Here is the target, a phage gp6-like head-tail connector protein: MLLTLDEIKMQCRLENDFTDEDRLLELLALAAEAKATTYLNRNLYKTNDEIPELDEDGMVITEDIRLGLLMLVSHWYENRSSVSELEKSATPMAFEFLLQPRRLPVSGF

And here is the starting binder, a 123-residue nanobody: QVQLVESGGGLAKPGGSLRLSCVATGTDFIPLIMGWYRQAPGKDRELVAEIRGPRRKNYADSVKGRFTISRDDAKNAVYLQMSDLKSEDTAVYYCNIGVLSYDGGRLVDASYWGQGTRVTVSS

Modelled complex:
Amino acid sequence: MLLTLDEIKMQCRLENDFTDEDRLLELLALAAEAKATTYLNRNLYKTNDEIPELDEDGMVITEDIRLGLLMLVSHWYENRSSVSELEKSATPMAFEFLLQPRRLPVSGF
Amino acid sequence: QVQLVESGGGLAKPGGSLRLSCVATGTDFIPLIMGWYRQAPGKDRELVAEIRGPRRKNYADSVKGRFTISRDDAKNAVYLQMSDLKSEDTAVYYCNIGVLSYDGGRLVDASYWGQGTRVTVSS
């Protein structure tokens, strides 16, 4: 997992020793990673050594991408009682703004 | 509501191969963790292999280098390719998935288990 539970809890304003929702937060973090991978058209890694040789487009996660993931996780967490927000809500503009500079174009825009 | 259908178990000889399949069906769920557990008679259920998110794979030490896990998101399926089978691999194999889903208009985490598929490795 690219994010740690500690930083996710800090973003969500949760105490680090509050573990009742750890599974939910982990699943949200995995969903955010999948969304970022699709948006960037590239895989994200913790370190350069983790990038497989065959993954020429893979990149190490940067702090702006990390912030984008944290914002997306906290957005979904805070809006989890609204069915339409996860499926129908636009990805927050801040997420796309933070990630756009590292996006590989699919069709040149 | 999610249902898992496992297949591909059976009898194999030592050194043989089997491929397990598990297909998840249902509505309003997003599978994010997919994996295989096994339970031999008189033993606890143990993790064999899992995929967390799109590509992070974990294996039990006892199967590293012999088993390969993969997923197919279009089919909501997870596979376990088992090679170089040994008698100690004899067990019931269970598919497990961790999902985000909606329950009563609220986003929740949920876990689903298959009914199991038996693998027997004997001469």
């Amino acid at each position: 997992m690219l994010l740690t539970l500690d930083e996710i809890k800090m973003q969500c304003r949760l105490e680090n020793d509050f573990t009742d929702e750890d599974r939910l937060l982990e699943l949200l973090a995995l969903a955010a990673e999948a969304k970022a991978t699709t948006y960037l058209n590239r895989n994200l890694y913790k370190t350069n050594d983790e990038i497989p040789e065959l993954d020429e487009d893979g990149m190490v996660i940067t702090e702006d991408i990390r912030l984008g993931l944290l914002m997306l996780v906290s957005h979904w967490y805070e809006n989890r009682s609204s069915v339409s927000e996860l499926e129908k809500s636009a990805t927050p503009m801040a997420f796309e703004f933070l990630l756009q500079p590292r996006r590989l174009p699919v069709s040149g825009f | 509501q999610v249902q898992l259908v496992e297949s591909g178990g059976g009898l194999a000889k030592p050194g043989g191969s089997l491929r397990l399949s598990c297909v998840a069906t249902g509505t309003d769920f997003i599978p994010l963790i997919m994996g295989w557990y096994r339970q031999a008679p008189g033993k606890d259920r143990e993790l064999v292999a899992e995929i967390r998110g799109p590509r992070r794979k974990n294996y039990a030490d006892s199967v590293k280098g012999r088993f390969t896990i993969s997923r197919d998101d279009a089919k909501n399926a997870v596979y376990l390719q088992m090679s170089d089978l040994k008698s100690e691999d004899t067990a019931v194999y269970y598919c497990n998935i961790g999902v985000l889903s909606y329950d009563g208009g609220r986003l929740v985490d949920a876990s689903y288990w298959g009914q199991g598929t038996r693998v027997t490795v004997s001469s």

Numbering runs sequentially along each chain and follows no antibody scheme. Every structure and binding effect below is a model prediction, so experiments might tell a different story.

The site centres on a target helix that presents a hydrophobic patch (Leu24, Leu27, Leu28, Leu30 and Ala31), edged by charged Arg23, Glu26 and Glu33. The nanobody covers the patch with Leu32 and Ile33 from CDR1 and Leu100 from CDR3. Its CDR2 pairs Arg52 with target Glu26 and reaches a target loop at Asn43 to Tyr45, while CDR3 also meets the target around Arg80 and Val83.

Does p.Arg55Tyr/p.Leu100Ile/p.Ser111Gly weaken or strengthen predicted binding to the target? It weakens it sharply. In the starting binder, Arg55 in CDR2 lies against target Asn43 and Tyr45 and hydrogen bonds to the Leu44 backbone. In CDR3, Leu100 covers target Leu27 and Leu28, and Ser111 grazes target Arg23. The mutant cannot be placed reliably on the target, so there are no new contacts to show which substitution does the damage.

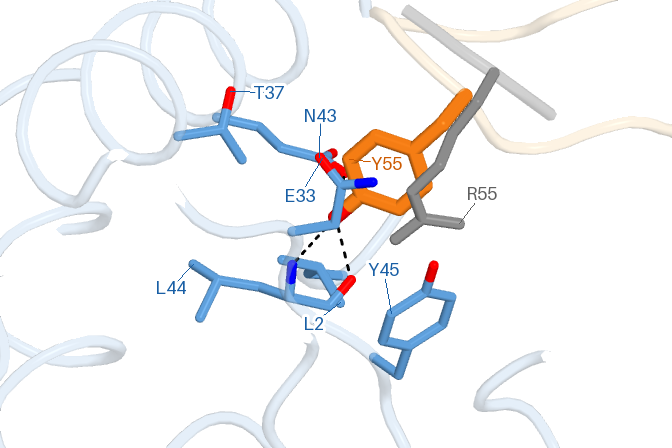
Binder p.Arg55Tyr, with the old side chain in gray, the new one in orange and target residues, including Asn43, Leu44 and Tyr45, in blue. Dashes in these pictures mark polar contacts in a single prediction; the description keeps to bonds found in a majority of the models.

Is predicted binding diminished in the p.Ile33Arg/p.Leu107Trp/p.Asp109Met mutant? Yes, it falls far below that of the starting design. Binder Ile33 originally rests on target Leu27 and Leu30. In CDR3, Leu107 shares a backbone hydrogen bond with target Arg80, and Asp109 leans on target Arg23 and Leu24. No dependable complex emerges for the mutant. A charge against the leucines is a plausible problem, though the bulky tryptophan or the methionine could also contribute.

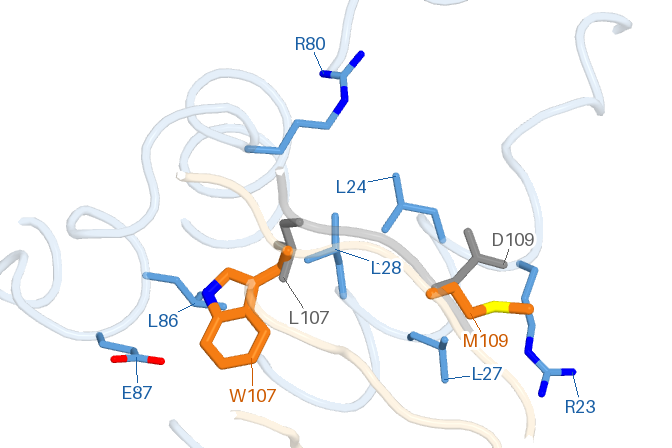
Binder p.Leu107Trp/p.Asp109Met, laid onto the earlier design's pose near target Arg23, Leu24 and Arg80.

What happens to binding if we go with p.Ile33Tyr/p.Leu100Ile/p.Asp109Ile? It is predicted to get much weaker. All three original binder residues touch the target's leucine patch, and without them the model finds no convincing arrangement. The replacements all offer nonpolar surface, so shape may be the issue: tyrosine brings a large ring, and isoleucine branches closer to the backbone than leucine or aspartate.

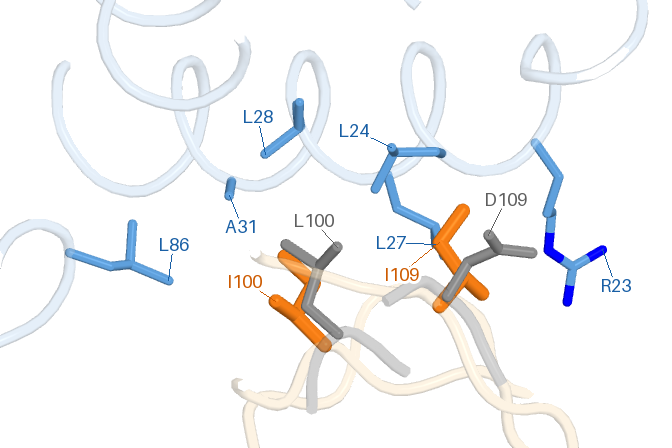
Binder p.Leu100Ile/p.Asp109Ile, overlaid on the earlier design's pose beside target Arg23, Leu24, Leu27 and Leu28.

Does p.Pro54Leu improve predicted binding? No, it's roughly neutral. Pro54 in CDR2 only brushes target Glu33, whereas the longer leucine reaches target Ala34 and Thr37. Elsewhere, binder Tyr102 loses its hydrogen bond to the backbone of target Val83. Gain and loss may cancel, and the substitution is not kept.

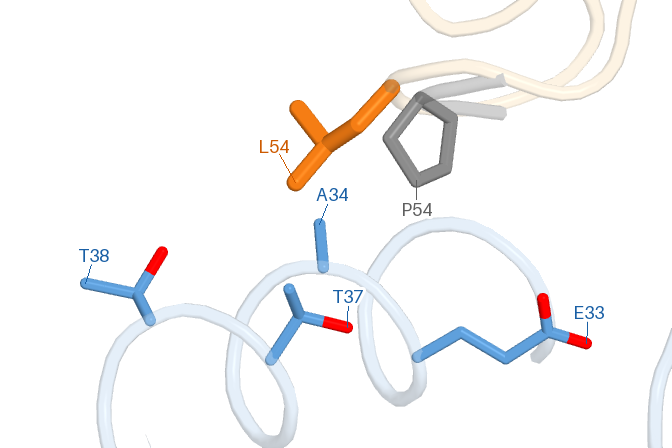
Binder p.Pro54Leu with target Glu33, Ala34 and Thr37.

In the computational model, does p.Ile33Lys tighten or loosen the complex? It loosens it severely. Binder Ile33 gives target Leu27 and Leu30 a compact nonpolar partner, and with lysine there the nanobody has no clear docking position. The likely cost is pulling a charged group out of water and onto a greasy surface. The starting sequence remains the best design so far.

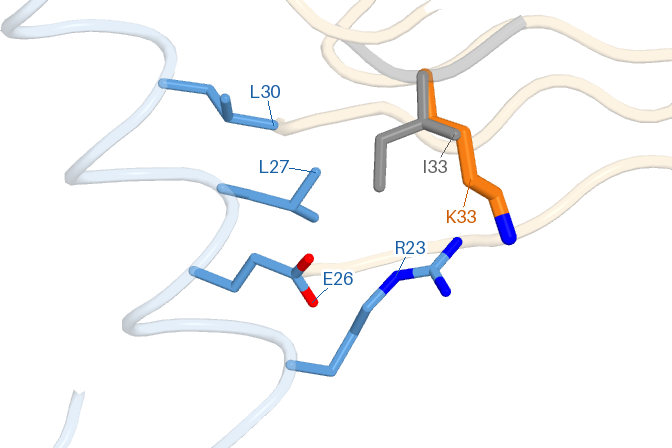
Binder p.Ile33Lys, placed on the earlier design's pose near target Glu26, Leu27 and Leu30.

Does p.Arg55Ile/p.Asp109Pro/p.Ser111Asp weaken or strengthen modelled binding? It strengthens it, and all three substitutions are carried forward. Binder Ile55 still sits against target Asn43 and Tyr45, though arginine's hydrogen bond to the Leu44 backbone is gone. Binder Pro109 keeps the contacts with target Arg23 and Leu24, and Asp111 makes a salt bridge to that same arginine, which serine hardly reached. Meanwhile binder Pro54 settles against target Ala34, and binder Tyr102 loses its bond to target Val83.

The salt bridge is an attractive explanation, and proline may stiffen CDR3, but the substitutions arrive together and none can claim the credit alone.

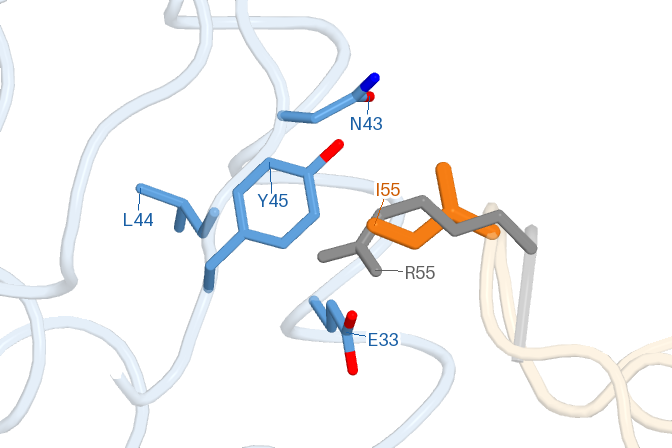
Binder p.Arg55Ile beside target Asn43, Leu44 and Tyr45.

Is computed binding diminished in the p.Gly53Lys mutant? Yes, it is weaker than in the best design so far. Gly53 in CDR2 just grazes target Leu30, while lysine reaches target Ala34. Binder Arg52 moves onto target Leu30 and away from the like charge of Arg23, but binder Ile55 loses target Tyr45. Making room for a side chain may shift the loop at a cost the new contacts don't repay.

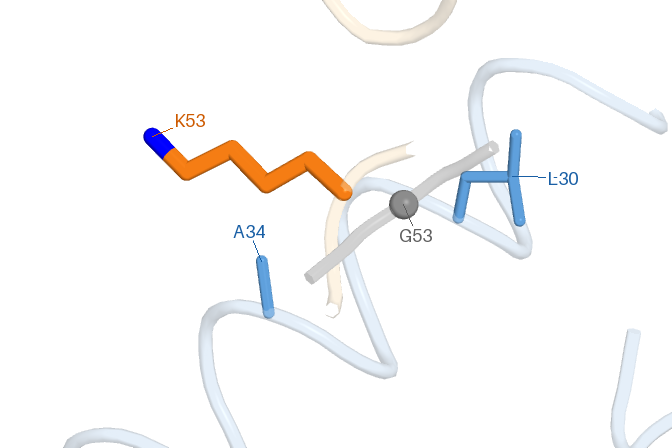
Binder p.Gly53Lys with target Leu30 and Ala34.

What happens if we go with p.Ile30Asn/p.Gly53Tyr/p.Arg56Phe? Predicted binding gets far weaker. These binder positions have little direct contact beforehand: Ile30 in CDR1 has no stable partner, and Gly53 and Arg56 in CDR2 only skim target Leu30 and Met1, respectively. The mutant yields no trustworthy complex, so contacts don't explain the drop. One possibility is that a ring cannot fit where glycine sat.

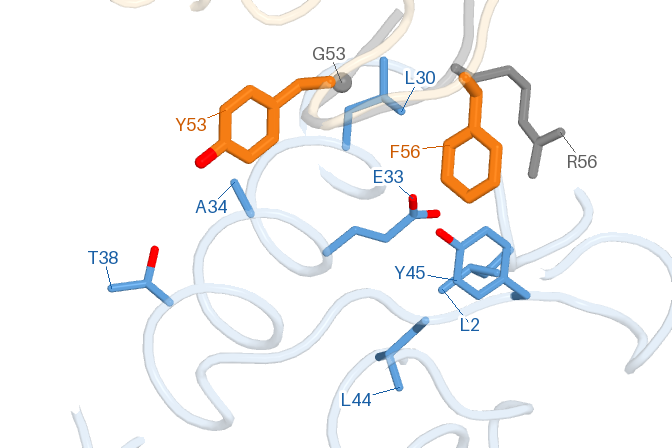
Binder p.Gly53Tyr/p.Arg56Phe among target residues including Leu2, Leu30, Glu33 and Ala34.

Does p.Arg52Leu/p.Gly53Asp/p.Arg106Phe improve binding? No, it is predicted to make binding much worse. Arg106 in CDR3 touches target Ser81 and sits near the like charge of Arg80, so replacing it could ease repulsion. But leucine cannot reproduce binder Arg52's salt bridge to target Glu26, and Asp53 adds a negative charge next door. With no reliable structure for the mutant, these effects cannot be separated.

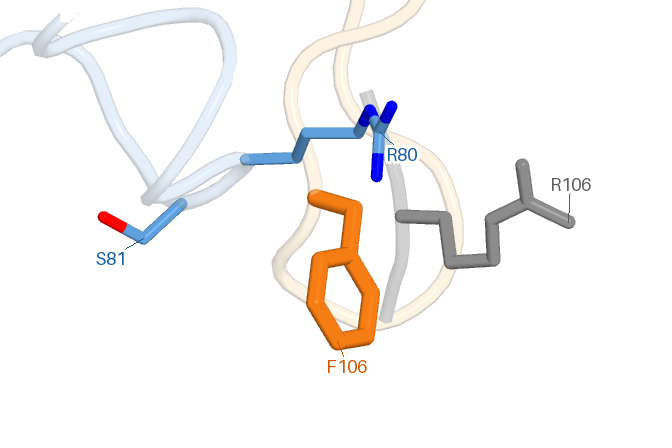
Binder p.Arg106Phe next to target Arg80 and Ser81.

In the model, does p.Leu32Met/p.Arg52Lys/p.Ile55Ala tighten or loosen the complex? It loosens it greatly. Binder Met32 keeps leucine's contacts with target Leu27, Leu30 and Ala31, and binder Lys52 keeps the salt bridge to target Glu26 while also touching Leu30. The small Ala55 holds on to target Asn43 but loses Tyr45. That loss may matter, but such modest contact changes don't fully explain so large a drop.

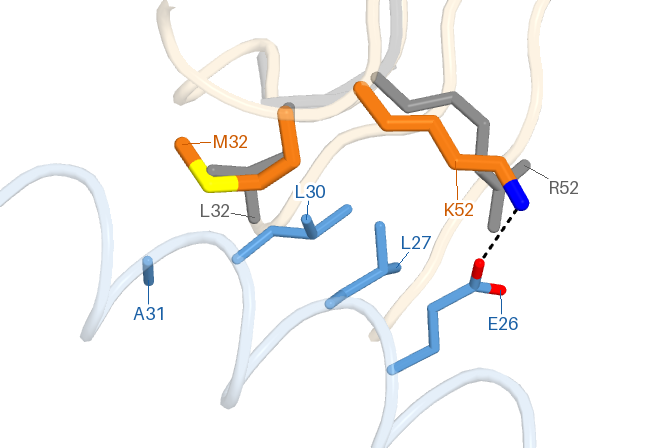
Binder p.Leu32Met/p.Arg52Lys against target Glu26, Leu27, Leu30 and Ala31.

Does p.Ile33Arg on its own weaken or strengthen predicted binding? It weakens it drastically. Isoleucine's fit against target Leu27 and Leu30 gives way to a complex the model cannot settle. Lysine behaves the same way at this binder position, as does the mutant containing tyrosine. All three are longer and more polar than isoleucine, suggesting that this spot needs something compact and hydrophobic.

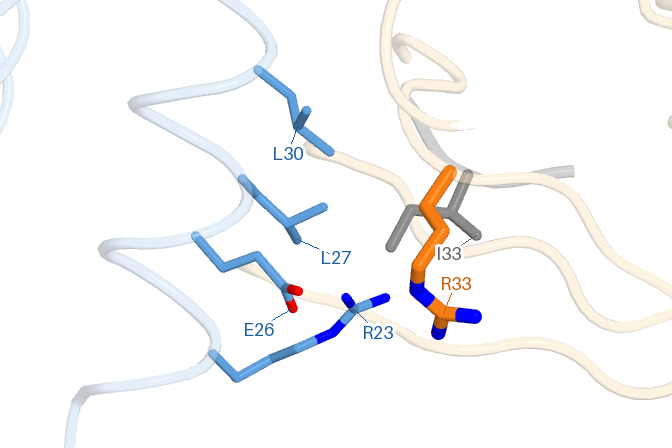
Binder p.Ile33Arg with target Arg23, Glu26, Leu27 and Leu30.

Is modelled binding diminished in the p.Gly53Val/p.Pro54His/p.Leu107Phe mutant? Yes, heavily. In the best design so far, binder Gly53 lies near target Leu30, Pro54 rests on target Glu33 and Ala34, and Leu107 touches target Arg80 and bonds to its backbone. The mutant has no credible bound position. Glycine and proline both have unusual backbone preferences, so replacing the pair may reshape CDR2, though the phenylalanine in CDR3 could share the blame.

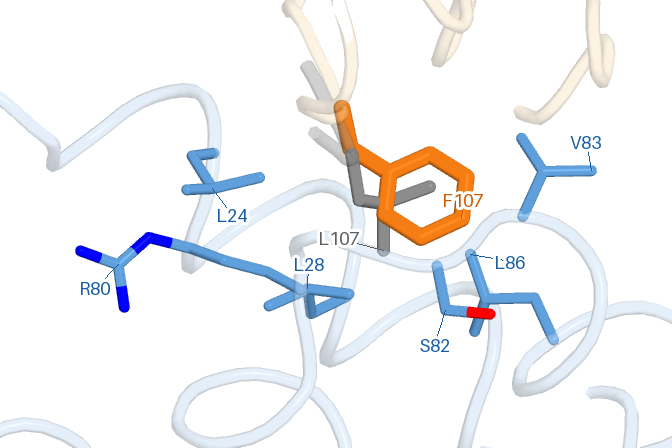
Binder p.Leu107Phe near target Arg80, Ser82, Val83 and Leu86.

What happens to binding with p.Arg52His? It is expected to get much weaker. Histidine touches target Leu30 but loses arginine's salt bridge to Glu26, and binder Pro54 comes away from target Glu33 and Ala34. Shorter and mostly uncharged, histidine probably cannot anchor CDR2 to the glutamate as arginine does.

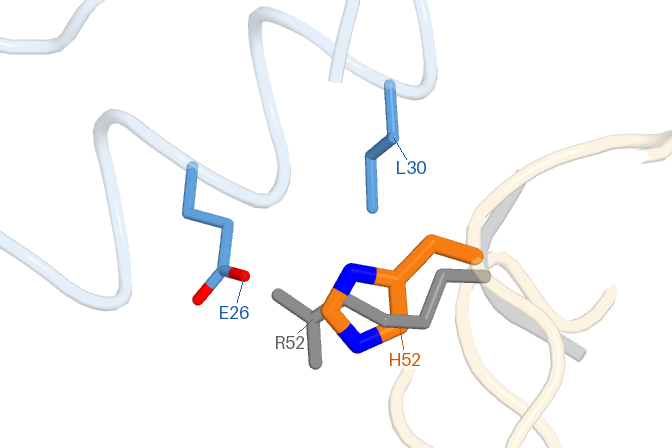
Binder p.Arg52His with target Glu26 and Leu30.

Does p.Tyr102Thr improve predicted binding? Yes, and it joins the best design so far. By this stage Tyr102 in CDR3 has no lasting contact with the target. Threonine tucks against target Ser82 and hydrogen bonds to the Val83 backbone. CDR1 engages too, with Asp28 bonding to the backbone of target Ser84 and Ile30 meeting target Val83 and Glu87, although binder Leu107 gives up its backbone bond to target Arg80. The smaller side chain seems to let both loops approach this stretch of the target.

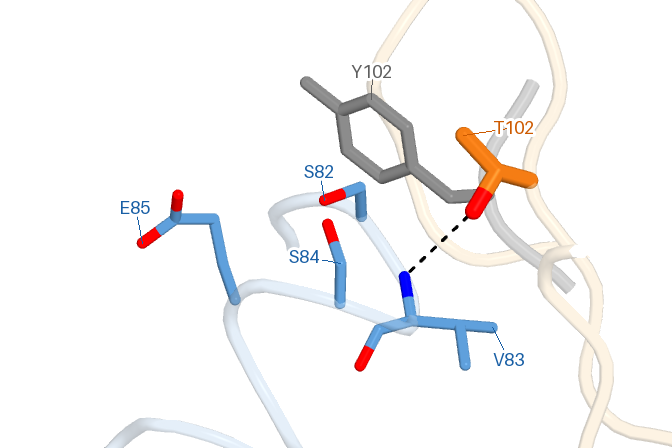
Binder p.Tyr102Thr beside target Ser82, Val83 and Ser84.

In the model, does p.Asp28Gly/p.Ser101Arg/p.Asp111Phe tighten or loosen the complex? It loosens it a great deal. Binder Gly28 loses the hydrogen bond to target Ser84, and Arg101 in CDR3 finds no steady partner where serine brushed target Val83. Binder Phe111 lies against target Arg23 and Leu27, but the salt bridge is gone. Binder Ile30 also leaves target Val83 and Glu87. New contacts, including those from binder Thr102 and Gly105 to target Val83, apparently fail to make up for these losses.

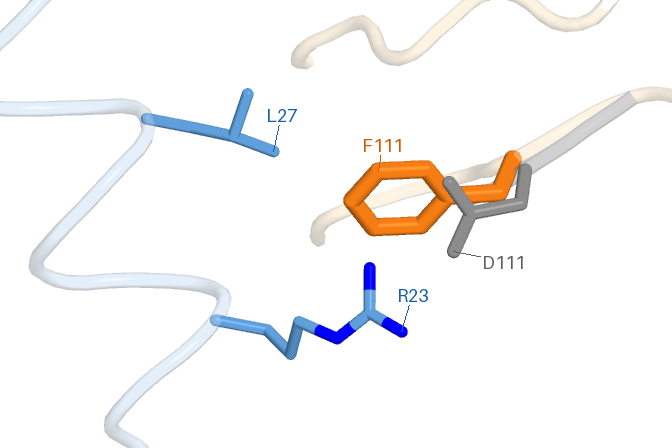
Binder p.Asp111Phe with target Arg23 and Leu27.

Does p.Leu32Asp weaken or strengthen computed binding? It weakens it by a wide margin. Like leucine, aspartate touches target Leu27, Leu30 and Ala31, and it even adds a hydrogen bond to the Ala31 backbone. Binder Gly105 and Leu107 gain backbone bonds, while binder Asp28 and Ile30 lose their hold on target Ser84, Val83 and Glu87. Burying a carboxylate among nonpolar side chains probably costs far more than the added bonds return.

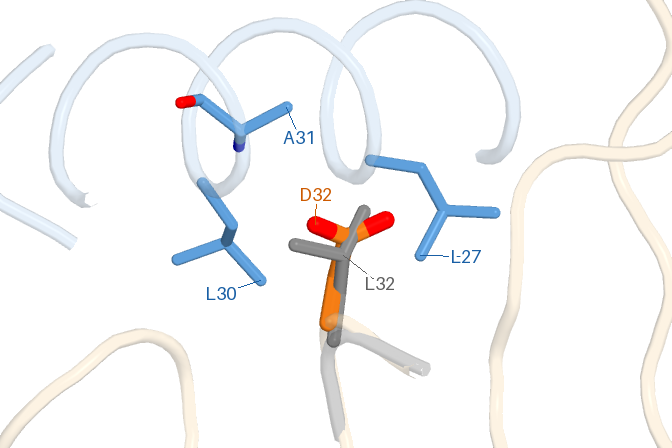
Binder p.Leu32Asp against target Leu27, Leu30 and Ala31.

The best design overall carries p.Arg55Ile/p.Tyr102Thr/p.Asp109Pro/p.Ser111Asp. Its interface is modelled with confidence, and it is predicted to bind far better than the starting nanobody.

Its sequence is: QVQLVESGGGLAKPGGSLRLSCVATGTDFIPLIMGWYRQAPGKDRELVAEIRGPIRKNYADSVKGRFTISRDDAKNAVYLQMSDLKSEDTAVYYCNIGVLSTDGGRLVPADYWGQGTRVTVSS

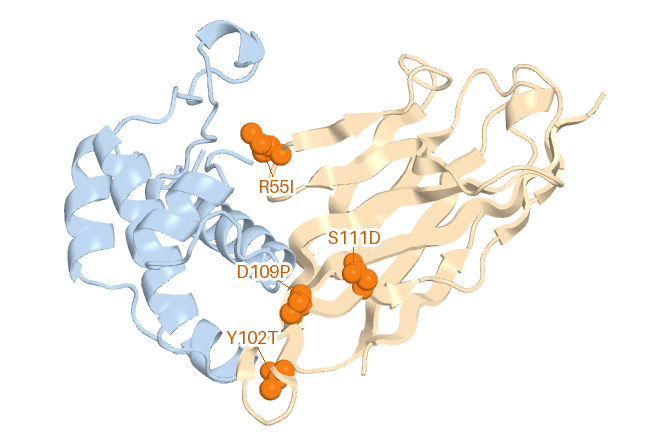
The whole final complex, with the target in pale blue, the binder in pale orange and the side chains that differ from the start as orange spheres.

So what does this target want from a binder? The predictions favor an aliphatic core, with binder Leu32, Ile33 and Leu100 covering the target's leucine patch. At the rim they favor complementary charges: binder Arg52 with target Glu26, binder Asp111 with target Arg23 and, in the final complex, binder Arg56 with target Glu33. Of those three, only position 52 is tested alone.

Farther out, they favor a small hydrogen-bonding residue at binder position 102, which appears to let Asp28, Ile30 and the CDR3 backbone engage the target from Ser81 to Glu87. Binder Ile55 against target Asn43 and Tyr45, and binder Pro109 against target Arg23 and Leu24, are favored as a package with Asp111.

The predictions argue against putting a charge at binder position 32 or 33, giving up the salt bridge to target Glu26, or replacing binder Gly53. They also warn against trusting a new contact for its own sake: a side chain can touch more of the target and still be the poorer chemical match.